The target is a protein-tyrosine-phosphatase from the PVC group of bacteria, possibly one domain of a larger protein. Its binding site consists mostly of loops, with a few helix residues alongside.

Target sequence: MKSILFVCTGNTCRSPMAEALFRHRIGEEANWNAASAGIYAASGEPASDNAIEALRELEIDLANHQSQPLTTNLVKGADLIVAMTESHQSHIVGSFPEVEHKVFLIKSFGTSKVPADISDPFGGSLNTYERTRDEIDRALSDLILFIRTGKP

Starting minibinder: MSIEEKMREFLRKLFREKGLELPLENVGKLIREMMEEYGISESELPGGSMDKFVEIFEEVKREFQ

The predicted pose of the binder on its target:
Amino acid sequence: MKSILFVCTGNTCRSPMAEALFRHRIGEEANWNAASAGIYAASGEPASDNAIEALRELEIDLANHQSQPLTTNLVKGADLIVAMTESHQSHIVGSFPEVEHKVFLIKSFGTSKVPADISDPFGGSLNTYERTRDEIDRALSDLILFIRTGKP
Amino acid sequence: MSIEEKMREFLRKLFREKGLELPLENVGKLIREMMEEYGISESELPGGSMDKFVEIFEEVKREFQ
């Protein structure tokens, strides 16, 4: 069983959606376990209402998500750490330089030489969250291909 | 006053009160406190407000160093 950890700022918007979308796409019998955490997150906060609704449109239930802070145990236990933005990646590597080799930007698994950040939907409308959801879901296609084949 | 100006004003007051030891442990809590102080509803925040709040936090922190 391998593990993947998705990381954003608050663990209420982007990384919970990434975790849930990954779990949905890879399936329950896959050899991968997904989790998410936030650099500046509390424990036990729900995902934002718009994140829950955006995933409900895809029949994915995010209502039971509970936020958690990025901890040493989570970082050490992950086989892959996937950051939503370059700033998140830099923070993780700065805090845990020993794990730099397993920290990647979510958009880095495709062919782009300069992968973009995932947009922060917080403060936006449901439509903003839907656009961020789709952005994440597209990036996950390349990530899942990488996981299954070992090739970007 | 713009949302970014309100964030900056809120954080400057907080750093003056608590000093450089002010932790950024729960960004959501701090944003909610700012919203309550200025009477801001979530619908009034522009998209990207969480990352902008963290950016402004670091900028203001540097003002006090």

At the start, binder Leu24, Val27 and Val54 lie against target Tyr40, while binder Ile31, Leu45, Ser49 and Met50 gather around target Phe122. All structures and binding outcomes here are computed, not measured. Every swap is in the binder, and each variant is made from and compared with the reference, the best design so far.

## Variant 1

Claim: the Leu24→Ser variant and the reference bind about equally. True or false?

Result: False; the variant is predicted to bind worse. Leucine in this binder loop rests on target Tyr40, whereas serine only grazes target Ala41 and Ala42. Binder Leu22 and Glu58 pick up contacts with the tyrosine, but binder Asn26 and Leu45 lose packing. The small, polar serine probably covers the ring too poorly.

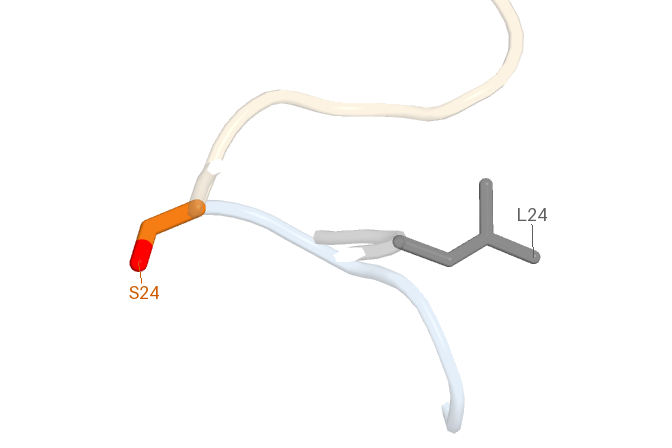
Leu24→Ser, with the old binder laid onto the new pose, the old side chain gray and the new orange; target residues, blue in close-ups, are too distant to be drawn. These views use one predicted model apiece and draw its polar contacts as dashes; the discussion ignores those that don't recur across predictions.

## Variant 2

What happens to binding with Arg32→Lys, Pro46→Gln and Asp51→Tyr?

Result: Predicted binding gets far weaker. In the reference, Asp51 on binder helix 3 forms a salt bridge with target Arg14 and hydrogen bonds with target Thr9 and Asp120. A bulky, neutral tyrosine is a plausible culprit, but three residues change and the variant cannot be placed reliably.

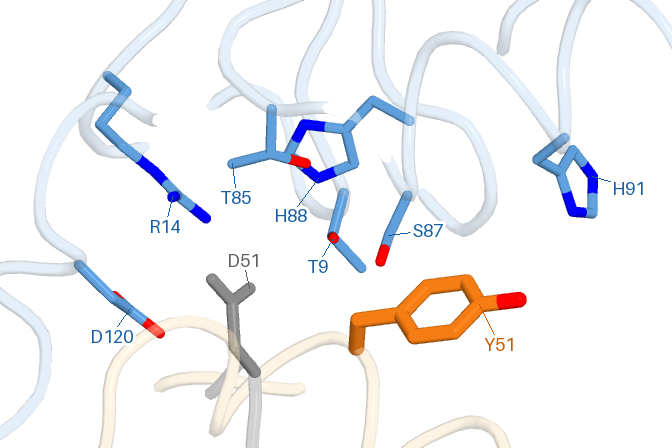
Asp51→Tyr amid target residues including Thr9, Arg14 and Asp120.

## Variant 3

Do Leu24→Lys, Glu25→Asp and Ser49→Asn favour binding or disfavour it?

Result: They strongly disfavour it in the prediction. Binder positions 24 and 49 stop packing against target Tyr40 and Phe122, respectively. New hydrogen bonds appear, including one from binder Asp25 to the backbone of target Ala42, but they apparently cannot replace the packing.

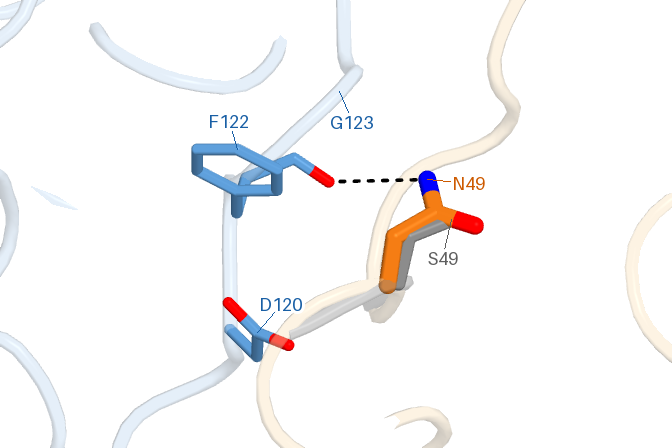
Ser49→Asn beside target Asp120, Phe122 and Gly123.

## Variant 4

Claim: Glu42→Met leaves binding about the same. True or false?

Result: True, as modelled, so the reference stays. Either side chain in this binder loop only skims the target near Gly123, which may explain why removing the charge matters little.

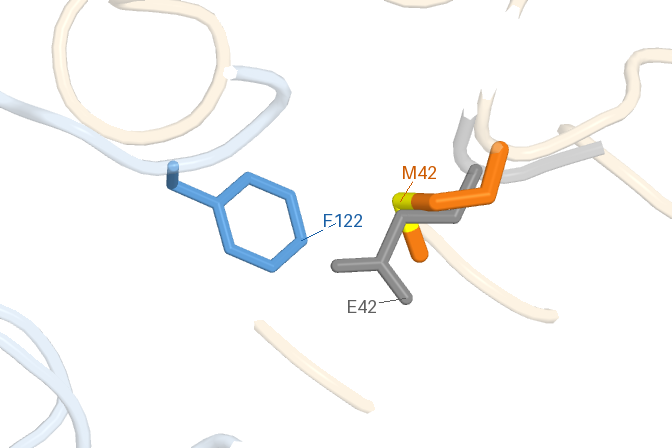
Glu42→Met near target Phe122.

## Variant 5

What happens if we combine Glu25→Thr, Gly28→Gln and Glu42→Met?

Result: Predicted binding improves, and all three swaps enter the reference. Where glycine made no steady contact, Gln28 on binder helix 2 hydrogen bonds to target Thr12 and packs against it and Phe122. Binder positions 25 and 42 remain peripheral. Glutamine is therefore the likeliest contributor, though no variant isolates it.

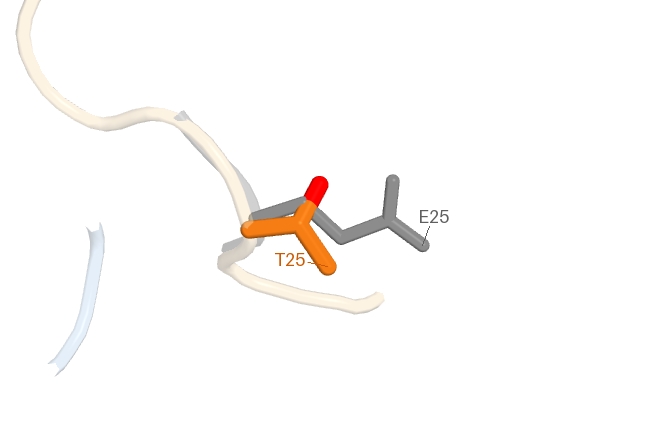
Glu25→Thr, with no target residue near enough to draw.

## Variant 6

Does Leu45→Tyr favour binding or disfavour it?

Result: It disfavours predicted binding. This binder loop leucine touches both target Phe122 and Gly123, but tyrosine keeps only the glycine. The larger, flatter side chain may fit this spot less well.

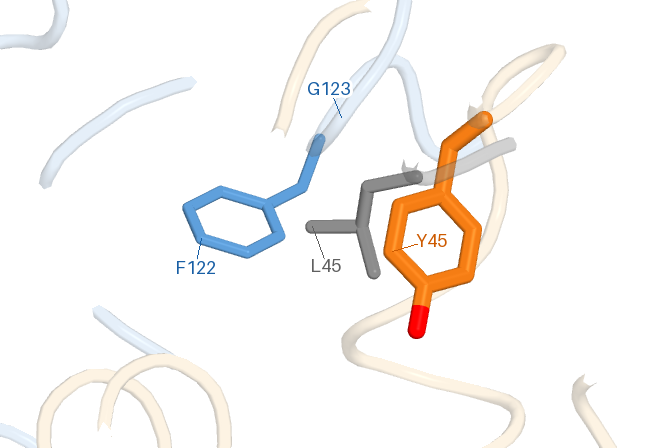
Leu45→Tyr beside target Phe122 and Gly123.

## Variant 7

Claim: the Glu58→Met variant and the reference bind about equally. True or false?

Result: False; the variant is predicted to bind better and becomes the reference. On binder helix 3, both residues merely brush target Tyr40, so the contacts do not explain the gain. Perhaps a nonpolar neighbour suits the ring better than a charged one.

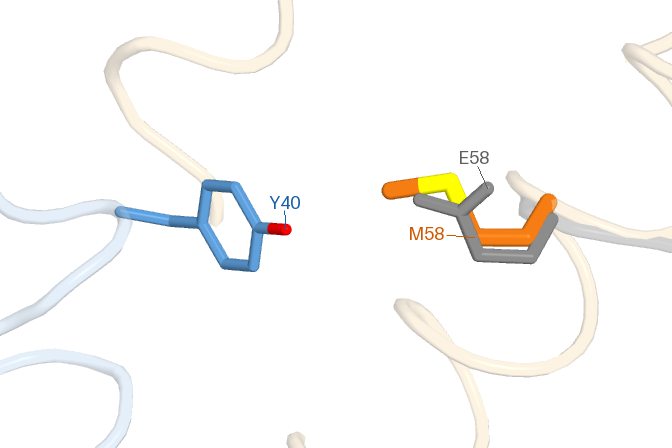
Glu58→Met near target Tyr40.

## Variant 8

What happens to binding if we go with Asp51→Pro?

Result: It is predicted to weaken greatly. No dependable bound arrangement emerges. Proline cannot form the salt bridge to target Arg14, lacks a backbone amide hydrogen and can distort a helix. This single swap shows that the position matters, without separating those possible causes.

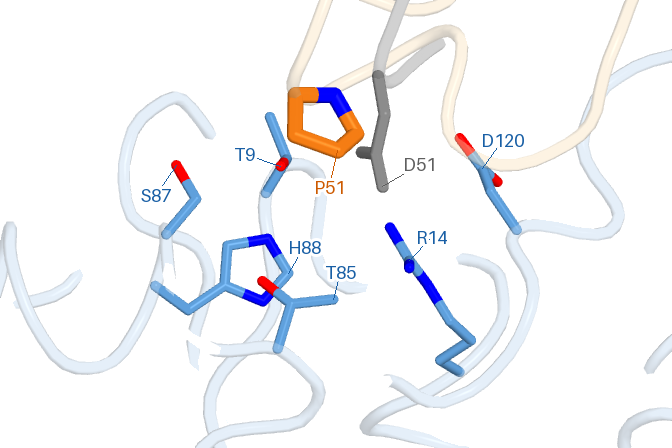
Asp51→Pro with nearby target residues including Thr9, Arg14 and Asp120.

## Variant 9

Does Met34→Phe favour binding or disfavour it?

Result: Neither, the prediction suggests, and methionine stays. Neither residue at this position on binder helix 2 makes lasting contact with the target, so the new ring seems to have nothing to engage.

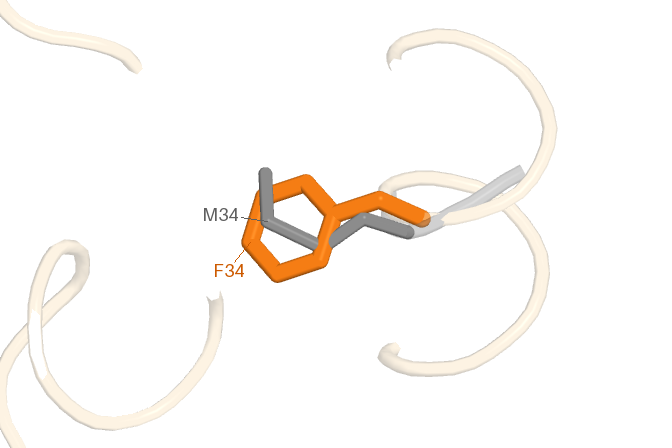
Met34→Phe, with no target residue within drawing distance.

## Variant 10

Claim: Leu45→Asn makes little difference to binding. True or false?

Result: False; modelled binding is worse. Asparagine gives up leucine's packing on target Phe122 and Gly123, keeping only faint contact with target Gly123 and Gly124. Together with the tyrosine result, this suggests a preference for a medium-sized aliphatic side chain.

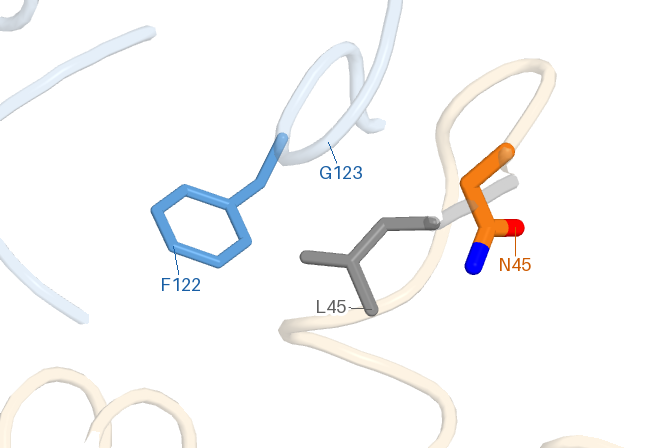
Leu45→Asn near target Phe122 and Gly123.

## Variant 11

What happens with Leu24→Tyr, Gly48→Ile and Ser49→Phe?

Result: Predicted binding falls sharply. In the reference, binder Gly48 makes backbone hydrogen bonds with target Asp120 and Phe122, and binder Ser49 also bonds to that phenylalanine's backbone. Bulky replacements might obstruct this close approach, but the variant's placement is too uncertain to tell.

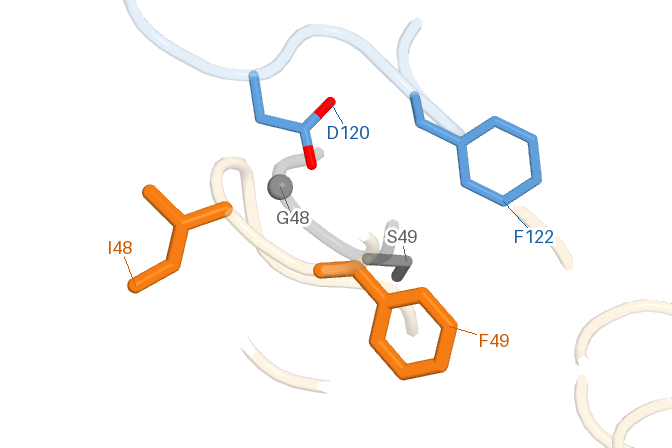
Gly48→Ile and Ser49→Phe beside target Asp120 and Phe122.

## Variant 12

Do Leu24→Met, Asn26→Trp and Gln28→His favour binding or disfavour it?

Result: They disfavour it, as computed. Binder Met24 still lies against target Tyr40, but tryptophan loses asparagine's contact with target Ala42. Histidine touches target Gly10, Thr12 and Glu45 without glutamine's hydrogen bond. Either loss could contribute.

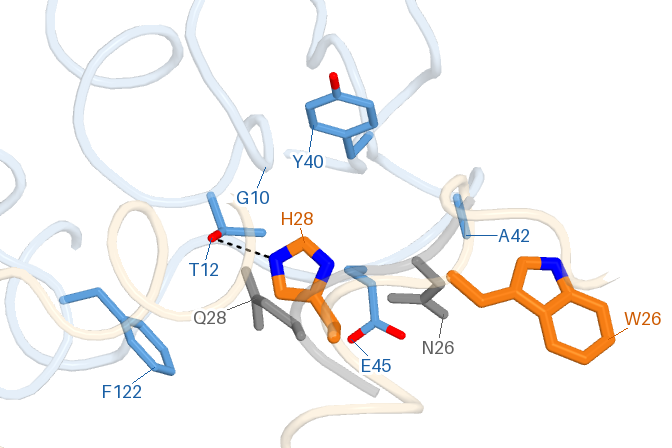
Gln28→His and Asn26→Trp among target residues including Thr12, Tyr40, Ala42 and Glu45.

## Variant 13

Claim: a variant with Gln28→Ile, Arg32→Glu and Asp51→Glu roughly matches the reference. True or false?

Result: False; it is expected to bind far worse. With no trustworthy pose, we can only reason from the reference. Isoleucine cannot supply the side-chain hydrogen bond to target Thr12. Binder Arg32 now pairs with target Glu45, so reversing its charge invites repulsion. Binder Glu51 stays acidic but may be too long.

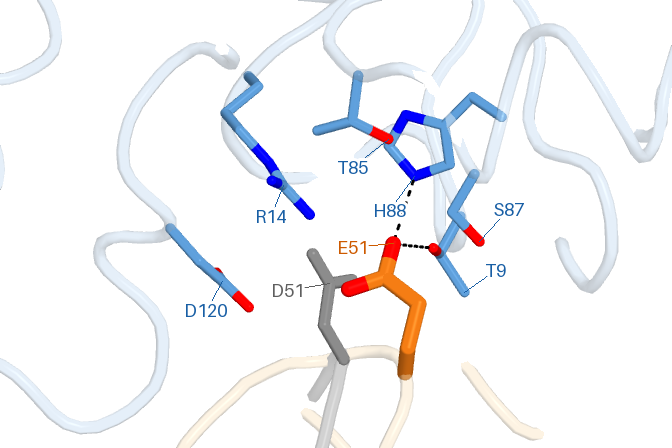
Asp51→Glu amid target residues including Thr9, Arg14 and Asp120.

## Variant 14

What happens if we choose Val27→Leu, Arg32→Asn and Val54→Asp?

Result: Modelled binding gets much weaker. The side chains at binder positions 27 and 54 shift from target Tyr40 to Thr9, and binder Asp51 loses its hydrogen bond to that threonine. The salt bridge to target Glu45 also disappears, so several losses probably add up.

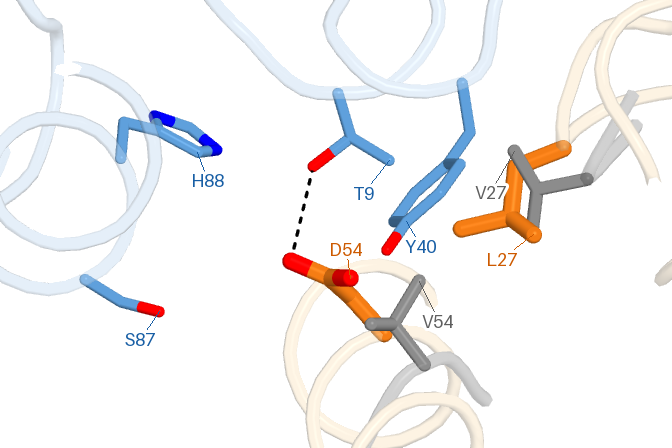
Val27→Leu and Val54→Asp with target Thr9, Tyr40, Ser87 and His88.

## Variant 15

Does Val27→Ile favour binding or disfavour it?

Result: Neither, it seems; predicted binding is about level and the reference stays. On binder helix 2, isoleucine preserves both the packing and the backbone hydrogen bond with target Tyr40. It also reaches target Thr9, without evident benefit.

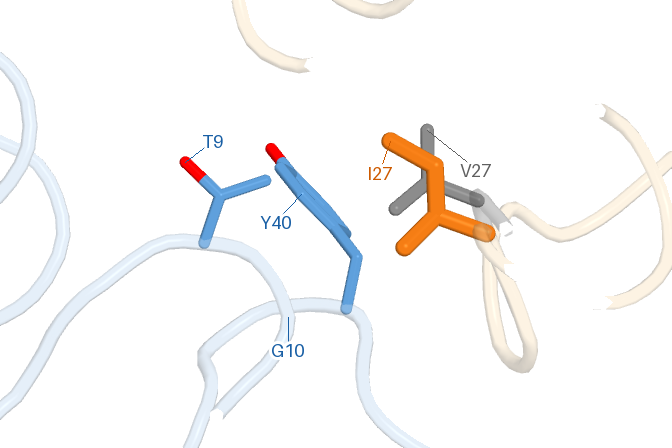
Val27→Ile beside target Thr9, Gly10 and Tyr40.

## Variant 16

Claim: Arg32→Lys, Leu45→Tyr and Val54→Ala together leave binding roughly unchanged. True or false?

Result: False; predicted binding is far worse. Lysine, though positive, fails to keep the salt bridge to target Glu45, and binder Ser49 loses its backbone bond to target Phe122. The new tyrosine does touch that phenylalanine here, and alanine still meets target Tyr40. Of these swaps, only Leu45→Tyr has been seen to hurt alone.

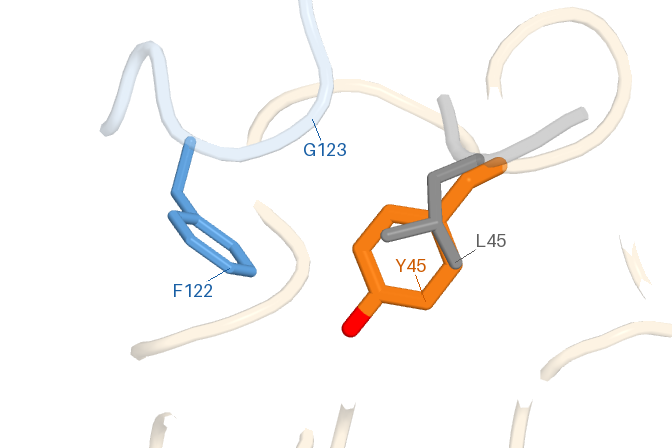
Leu45→Tyr with target Phe122 and Gly123.

## Variant 17

What happens to binding with Val27→Ile, Gly47→Ala and Val54→Ala?

Result: It is predicted to improve, and all three swaps are kept. Binder Ile27 and Ala54 maintain contact with target Tyr40. In the binder loop, Ala47 adds a faint touch on target Thr128, while binder Gln28 gains packing against target Glu45. Val27→Ile alone changes little, so the gain may come from either alanine or from the combination.

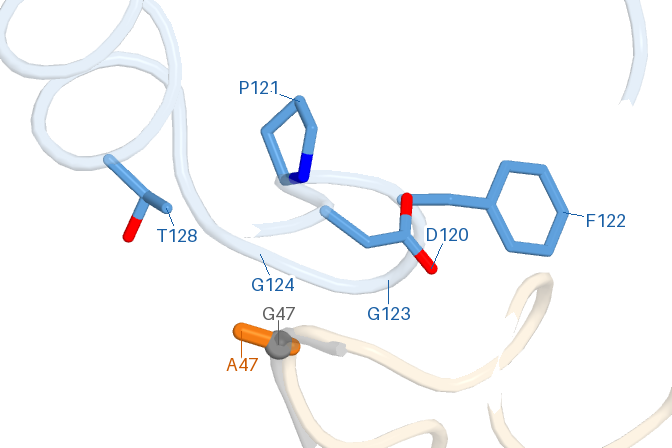
Gly47→Ala alongside target Asp120 through Gly124 and Thr128.

## The resulting design

Variant 17 is the best overall and is predicted to bind far better than the start. It carries Glu25→Thr, Val27→Ile, Gly28→Gln, Glu42→Met, Gly47→Ala, Val54→Ala and Glu58→Met. In its modelled complex, binder Met42 settles against target Phe122 and binder Met58 against target Tyr40.

Final sequence: MSIEEKMREFLRKLFREKGLELPLTNIQKLIREMMEEYGISMSELPAGSMDKFAEIFMEVKREFQ

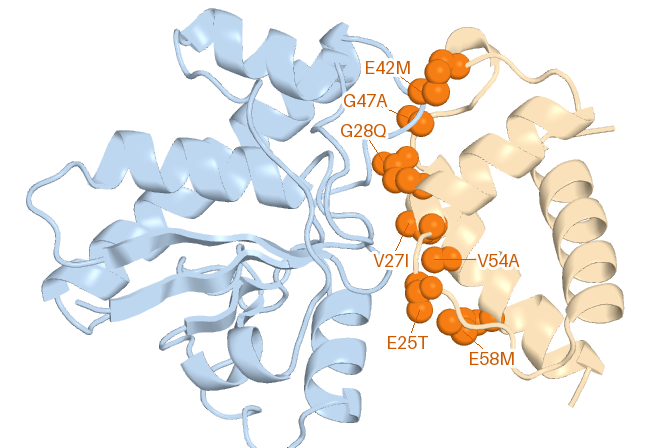
The final complex, with the target pale blue, the binder pale orange and side chains that differ from the start as orange spheres.

## What this target wants

The predictions favour mostly nonpolar cover for two target rings: binder Leu24, Ile27, Ala54 and Met58 around target Tyr40, and binder Ile31, Met42, Leu45 and Met50 around target Phe122.

They also favour specific polar partners. Binder Asp51 engages target Arg14 and Thr9, and binder Gly48 and Ser49 pair with the target's backbone. Binder Gln28 bonds to target Thr12, and binder Arg32 to target Glu45. Except for Asp51, the evidence for these comes from combined swaps.

On the binder, the predictions argue against polar replacements at 24, asparagine or tyrosine at 45, and giving up aspartate at 51. More tentatively, they favour avoiding bulk at 48 and 49, an acid at 54, and the loss of arginine at 32.